Biochemist: The target is an MPN domain-containing protein from a Nitrososphaeria archaeon.

Target sequence: MTILFSRVDLNKIIEHCWAEYPYEACGILAGLIRGEEKTVTRIYSTRNTLRSATRYQVDPEEQVRVFEEIEESRLDLIGFYHSHPSFTAQPSGIDEKHAYYPEQSYVIISLMGGEAEVRSYVWRDRFLEEAVQVVE

Starting nanobody, numbered sequentially along the chain: QVQLVESGGGLVQAGGSLRLSCAASGSISKIYVMGWYRQAPGKQRELVAAINTRLDPDYADSVKGRFTLSRDNAKNTVYLQMNSLKPEDTAVYYCNVRSVGSYWGQGTQVTVSS

Predicted structure:
């Protein structure tokens, strides 16, 4: 299981996460799925309706619009990202309620310590870590 | 490249005040977060305070009510007003700036004597 980002797209995600600090940022990832490899080709930075340092909820109206755009573009929904402004890139119990669909990627960006650390997980009755690769 | 100019450190007696400043200059994209970390001998570097472009601050519990972080977005400068200083505040204080990358100052010594 591998999720692949371009450097440009990963930088956009990290910038969004810092722009929302100290609150959690969230967004949606789209691209192409080939077997066990997911290639992110489009990033949607979405609004967190909770304005919280420890919780997030993607704006439901925005989520509907983004899902429609992904379908119209004939892309695959790869998954979601959110940030942990003051915690490690480990999923929490709250993150489990957002992990409703199997095979989607749940990307977590820790901002703890003034640095960004990125990890990815897939939900199969629990979070399983997924390799993150970056194309320069 | 990015240059960080730190100033304002020094020696002060317990109960005293110091004001740190850090100005970012050079070839940088947008700066999202500016702030201060500190490291005492034998300890890990820890957050003191950080502030975003909307001026929402985040403070370590150990400094809340005593330290105030402010930011001038036009000058890319952050100021840390440190009041009611305690010997436990003795550390090297590092400016940190978050853009796409992370940039760190050289550090300034703050020493609080009993």
């Amino acid at each position: 299981m591998t999720i692949l980002f371009s450097r440009v797209d990963l930088n956009k995600i990290i910038e969004h996460c810092w722009a929302e600090y100290p609150y959690e940022a969230c967004g949606i990832l789209a691209g192409l799925i080939r077997g066990e490899e997911k290639t992110v080709t489009r990033i949607y930075s979405t609004r967190n309706t909770l304005r919280s340092a420890t919780r997030y909820q993607v704006d439901p109206e925005e989520q509907v619009r983004v899902f429609e755009e992904i379908e119209e573009s004939r892309l695959d929904l790869i998954g979601f990202y959110h940030s942990h402004p003051s915690f490690t890139a480990q999923p929490s119990g709250i993150d489990e309620k957002h992990a409703y669909y199997p095979e989607q990627s749940y990307v977590i960006i820790s901002l703890m310590g003034g640095e960004a650390e990125v990890r990815s997980y897939v939900w199969r009755d629990r979070f399983l870590e997924e390799a993150v690769q970056v194309v320069e | 490249q990015v240059q960080l100019v730190e100033s304002g450190g020094g020696l002060v007696q317990a109960g005293g005040s110091l004001r740190l400043s850090c100005a970012a200059s050079g070839s940088i994209s947008k700066i999202y977060v500016m702030g201060w970390y500190r490291q005492a001998p034998g300890k890990q570097r820890e957050l003191v305070a950080a502030i975003n472009t909307r001026l929402d601050p985040d403070y370590a519990d150990s400094v809340k009510g005593r330290f105030t972080l402010s930011r001038d977005n036009a000058k890319n400068t952050v100021y840390l007003q440190m009041n009611s200083l305690k010997p436990e505040d003795t550390a090297v204080y590092y400016c940190n700036v978050r853009s796409v990358g992370s940039y760190w100052g050289q550090g300034t010594q703050v020493t609080v004597s009993s």

Structural biologist: All structures and binding effects here are model predictions, not experimental findings.

Biochemist: Will the target be bound less tightly after the binder change Y32R/R54H?

Structural biologist: Yes, far less tightly, the model predicts. In the starting binder, Y32 of CDR1 rests against the target's helical E15, W18 and A19, while R54 of CDR2 hydrogen-bonds to that alanine's backbone. The variant has no reliable placement, and either change could be responsible.

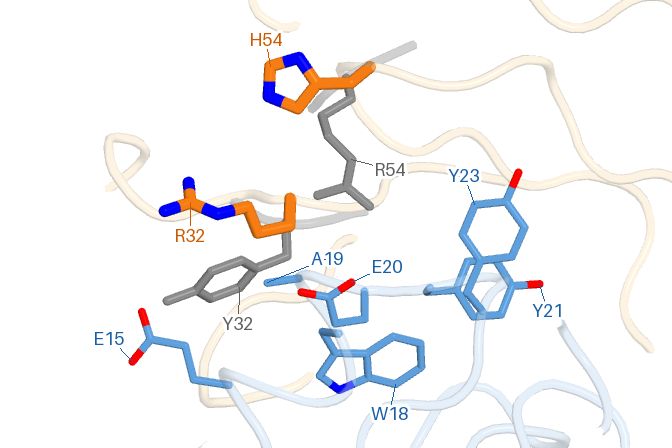
Y32R/R54H near target E15, W18, A19 and Y21, with old side chains gray, new ones orange and target residues blue. Throughout, dashed lines are the polar contacts of just the one model drawn; the text counts only contacts that most of the models share.

Biochemist: What happens to binding if we go with D58Y/S102L?

Structural biologist: Predicted binding gets much weaker. D58 in CDR2 lies against target Y21 and P22, hydrogen-bonding to the tyrosine. S102 in CDR3 hydrogen-bonds to target E115 and the G114 backbone. No convincing complex emerges, perhaps because larger, greasier side chains fit these polar contacts poorly.

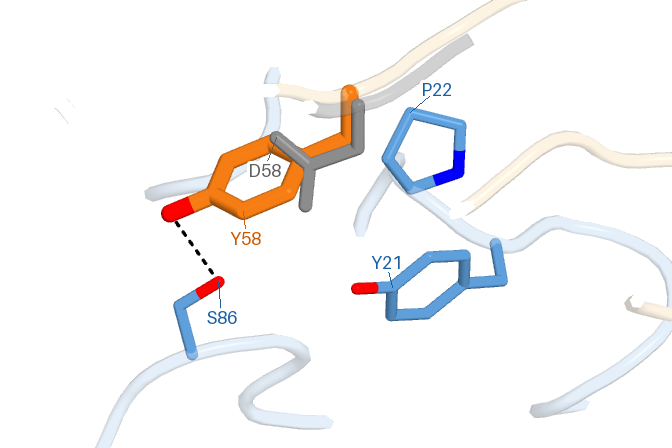
D58Y beside target Y21, P22 and S86.

Biochemist: Could Y32R/R54T give the binder a tighter hold?

Structural biologist: No, a far looser hold is expected, again without a dependable pose. Charged arginine may suit the nonpolar patch at target W18 and A19 badly, but both variants carrying it also give up R54, so the cause stays open.

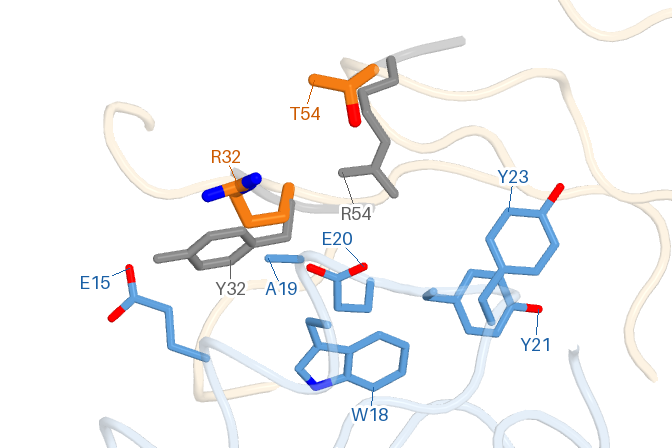
Y32R/R54T near target E15, W18, A19 and Y21.

Biochemist: After Y32L/L55G, how well does this binder bind?

Structural biologist: Probably better than before, by prediction, so this becomes the incumbent, our best design so far. L32 covers the same target residues as the tyrosine: E15, W18 and A19. Position 55 in CDR2 makes no lasting contact either way. Leucine may fit the helix more neatly, or glycine may ease the loop's turn; the contacts don't decide it.

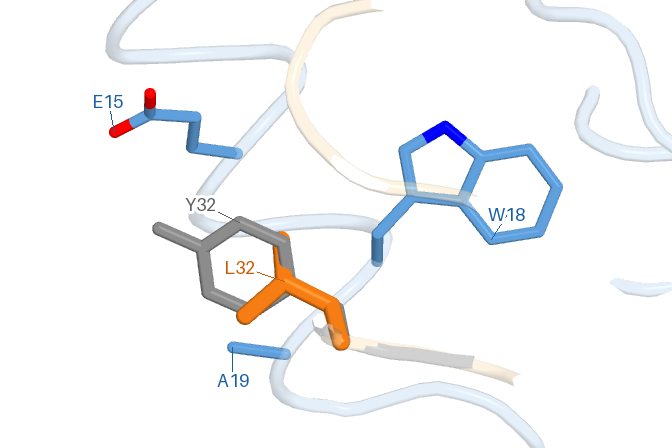
Y32L beside target E15, W18 and A19.

Biochemist: Is N52S/R98K an upgrade?

Structural biologist: No, a predicted downgrade. In CDR2, S52 keeps the asparagine's hydrogen bond to the target's Y21 backbone. In CDR3, K98 still touches target W18 and G114 but loses arginine's backbone bond to G114 and salt bridge to E115. The binder's A50, R54 and S102 also lose contacts, which new ones from K30 and D56 apparently don't offset.

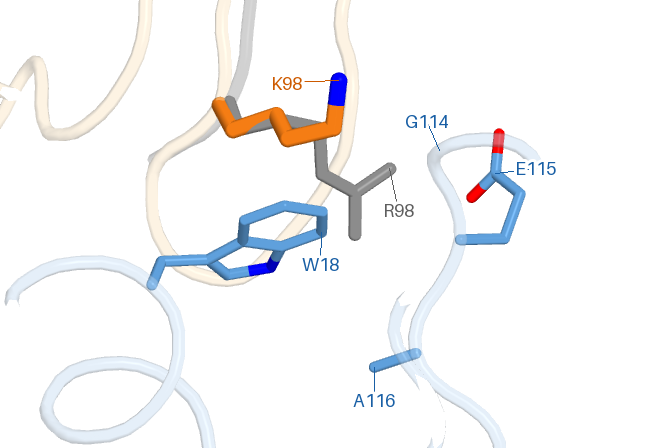
R98K among target W18, G114 and E115.

Biochemist: Will the target be bound less tightly after N52G/D58K?

Structural biologist: Yes, much less tightly in the prediction, and the binder finds no settled position. Glycine removes the side chain that reaches the target's Y21 backbone, while lysine puts a long, oppositely charged group where aspartate meets that ring. Disturbing both contacts may be too much.

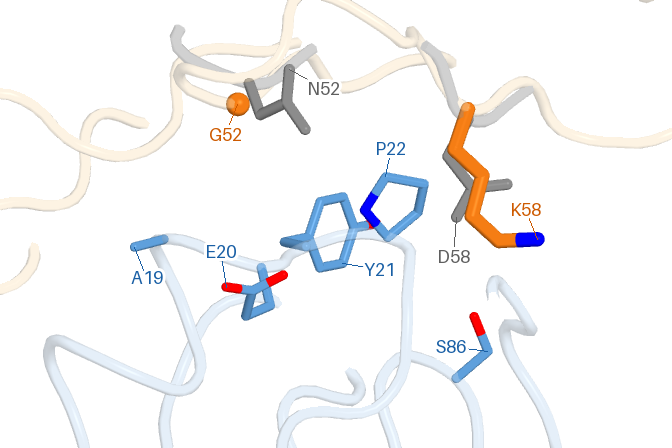
N52G/D58K around target Y21, P22 and S86.

Biochemist: What happens to binding with V33T/S99Q?

Structural biologist: Computed binding gets far weaker, with no trustworthy pose. V33 in CDR1 nestles against target W18 and Y21, whereas S99 in CDR3 only grazes W18. Threonine may bring an unwelcome hydroxyl between those aromatic rings, though the larger glutamine could also interfere.

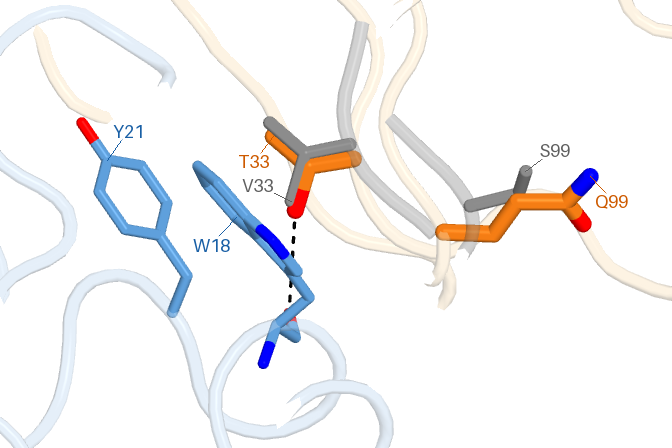
V33T/S99Q beside target W18 and Y21.

Biochemist: Could T53D/D58N tighten the hold?

Structural biologist: Yes, a tighter hold is predicted, making this the incumbent. N58 preserves the aspartate's contacts with target Y21 and P22 and adds a hydrogen bond to S86, plausibly because an amide can donate as well as accept. Position 53 in CDR2 stays out of steady contact, but could act indirectly. Binder D56 gains contact with P22, while L32 leaves E15 and R98 stops packing against G114.

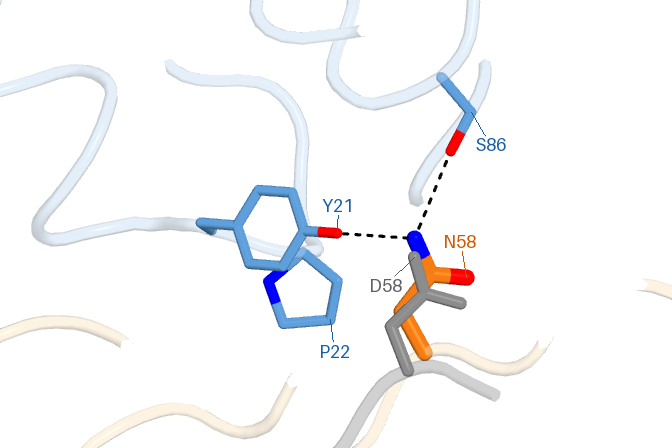
D58N beside target Y21, P22 and S86.

Biochemist: After P57T/R98I, how well does it bind?

Structural biologist: Probably better, the model says, and both changes join the incumbent. I98 stays against target W18 but gives up arginine's bonds to G114 and E115. Binder S102 also loses its E115 bond, while framework W104 gains contact with target G113. Position 57 in CDR2 only brushes P22 before and after. I infer that nonpolar packing on the tryptophan can stand in for the salt bridge, although replacing proline may help too.

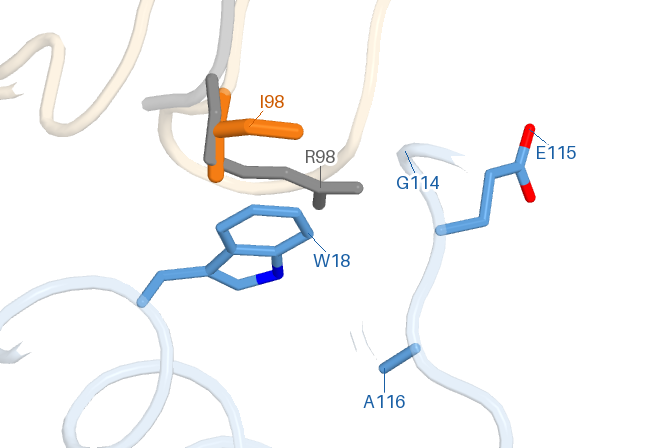
R98I among target W18, G114 and E115.

Biochemist: Is N58F/S102F an upgrade?

Structural biologist: No, a large predicted downgrade, with no credible docking. Phenylalanine's ring can reproduce neither N58's hydrogen bonds to target Y21 and S86 nor S102's to the G114 backbone. As with D58Y/S102L, both sites get bulkier together, so crowding at either is plausible.

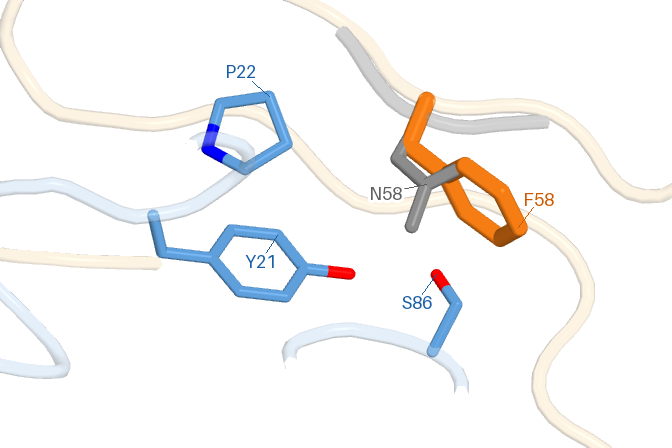
N58F, overlaid on the earlier design's pose, beside target Y21, P22 and S86.

Biochemist: Will the target be bound less tightly after T57S/N58L?

Structural biologist: No, about equally tightly by prediction, so the incumbent stays. S57 skims target P22 just as threonine does. L58 retains P22 but loses Y21 and S86, while the binder's framework Y37 gains a hydrogen bond to the target's M112 backbone. The bonds from N58 therefore seem dispensable, at least with that compensation.

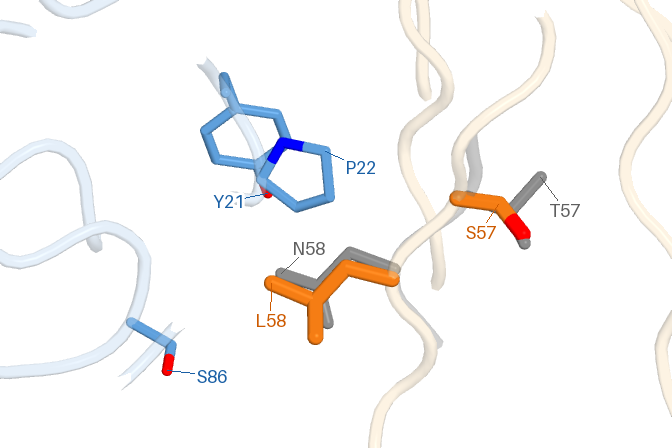
T57S/N58L beside target Y21, P22 and S86.

Biochemist: What happens to binding with L32I/S102D?

Structural biologist: It is predicted to get much weaker, and the binder shifts. I32 keeps target W18 but loses A19. D102 hardly reaches G114 and E115, forfeiting serine's backbone bond, and binder W104 loses its bond to E115. Aspartate may be repelled by that glutamate, and isoleucine's earlier branching may fit the helix less well.

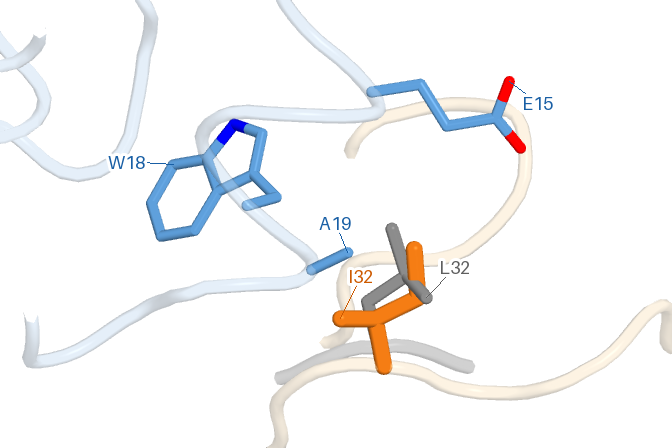
L32I beside target E15, W18 and A19.

Biochemist: Could R54L/D56H give a tighter hold?

Structural biologist: No, the modelled hold is far looser. Leucine's side chain cannot replace arginine's hydrogen bond to the target's A19 backbone, and it makes no steady contact. H56 in CDR2 still lies against target P22 and Y23 but lacks aspartate's hydrogen bond to Y23. Binder W104 also slips off G113. Either polar loss could matter.

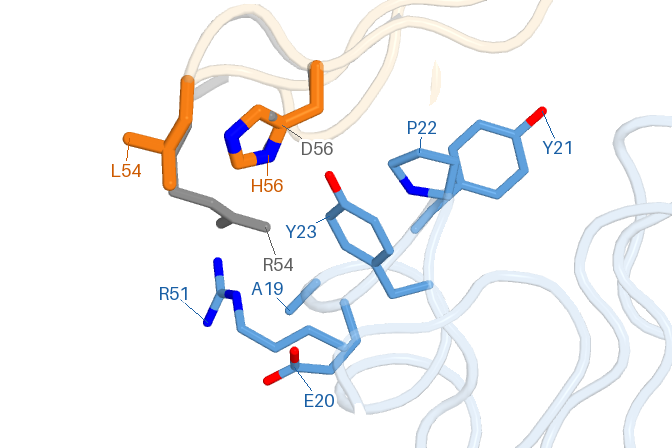
R54L/D56H near target A19, P22, Y23 and R51.

Biochemist: After N52H/N58S, how well does it bind?

Structural biologist: Probably less well, going by the prediction. H52 trades the target's Y21 backbone for those of W18 and A19, and binder R54 adds backbone bonds to E20 and Y21. However, short S58 merely touches Y21, losing P22 and asparagine's hydrogen bonds, and binder L32 leaves A19. The new bonds seemingly don't repay what is lost.

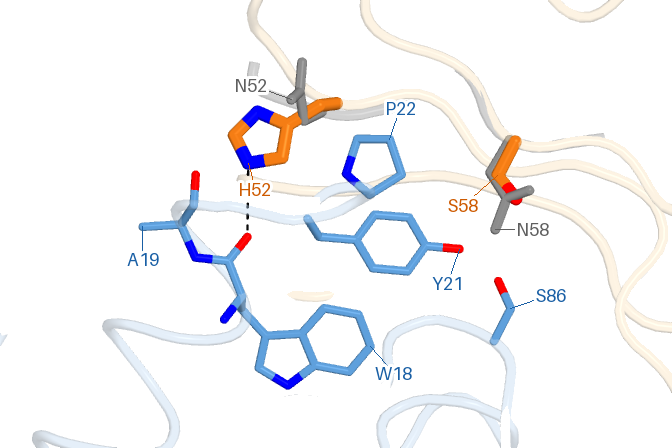
N52H/N58S near target W18, A19, Y21, P22 and S86.

Biochemist: Is L32S/V33I an upgrade?

Structural biologist: No, a steep downgrade in predicted binding. I33 keeps valine's contacts with target W18 and Y21, but S32 lets go of W18 and A19. Binder I31 picks up A19, while W104 loses G113. Serine is probably too small and polar to cover the helix, though the extra bulk at 33 may contribute.

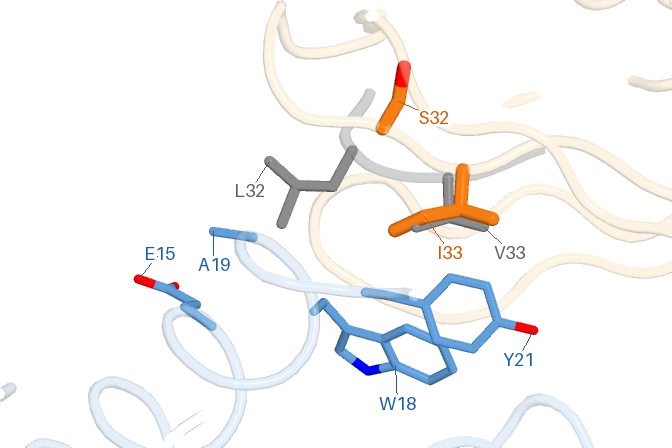
L32S/V33I beside target W18, A19 and Y21.

Biochemist: Will the target be bound less tightly after L32H/A50K?

Structural biologist: Yes, far less tightly, the model suggests, with no well-defined pose. Histidine brings a polar ring to leucine's place on target W18 and A19. Lysine needs much more room than A50 of CDR2, which sits against target Y21. Either could spoil a close nonpolar fit.

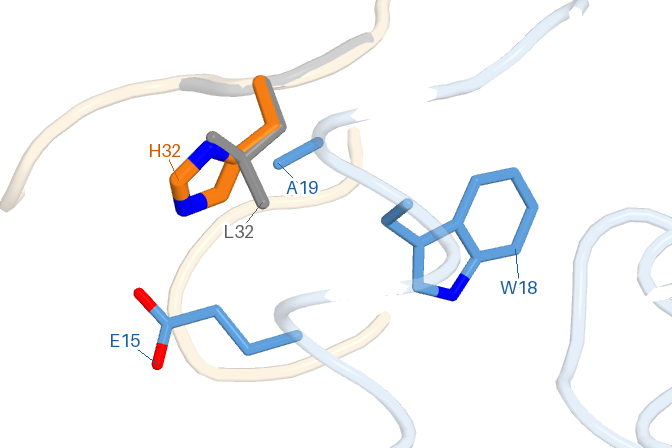
L32H, overlaid on the earlier design's pose, beside target E15, W18 and A19.

Biochemist: Which design comes out best overall?

Structural biologist: The incumbent carrying Y32L/T53D/L55G/P57T/D58N/R98I. It is predicted to bind far better than the start, with a confidently modelled interface.

Its sequence is: QVQLVESGGGLVQAGGSLRLSCAASGSISKILVMGWYRQAPGKQRELVAAINDRGDTNYADSVKGRFTLSRDNAKNTVYLQMNSLKPEDTAVYYCNVISVGSYWGQGTQVTVSS

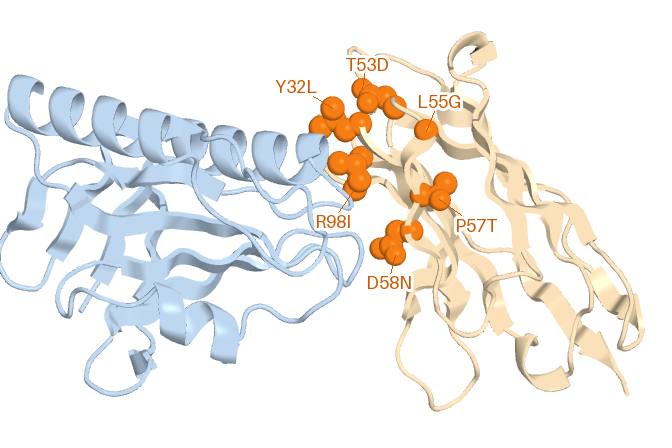
The whole final complex, with the target pale blue, the binder pale orange and side chains differing from the start as orange spheres.

Biochemist: What does this target want from a binder?

Structural biologist: The predictions favor nonpolar cover for the target's W18, A19 and Y21, supplied by binder L32, V33, I98 and the small A50. Around that core, they favor polar side chains: binder N52 and R54 bond to the target backbone at Y21 and A19, D56 to Y23, and N58 to Y21 and S86, though leucine is tolerated at 58. At the target's G113 to E115 loop, they favor keeping the small S102 with framework Y37 and W104. A salt bridge from binder position 98 appears unnecessary.

They disfavor binders with arginine, histidine or serine at 32, threonine at 33, lysine at 50, aromatics or lysine at 58, bulk or negative charge at 102, or a replacement for R54. Since every step pairs two changes, these are tendencies that no single residue is shown to cause.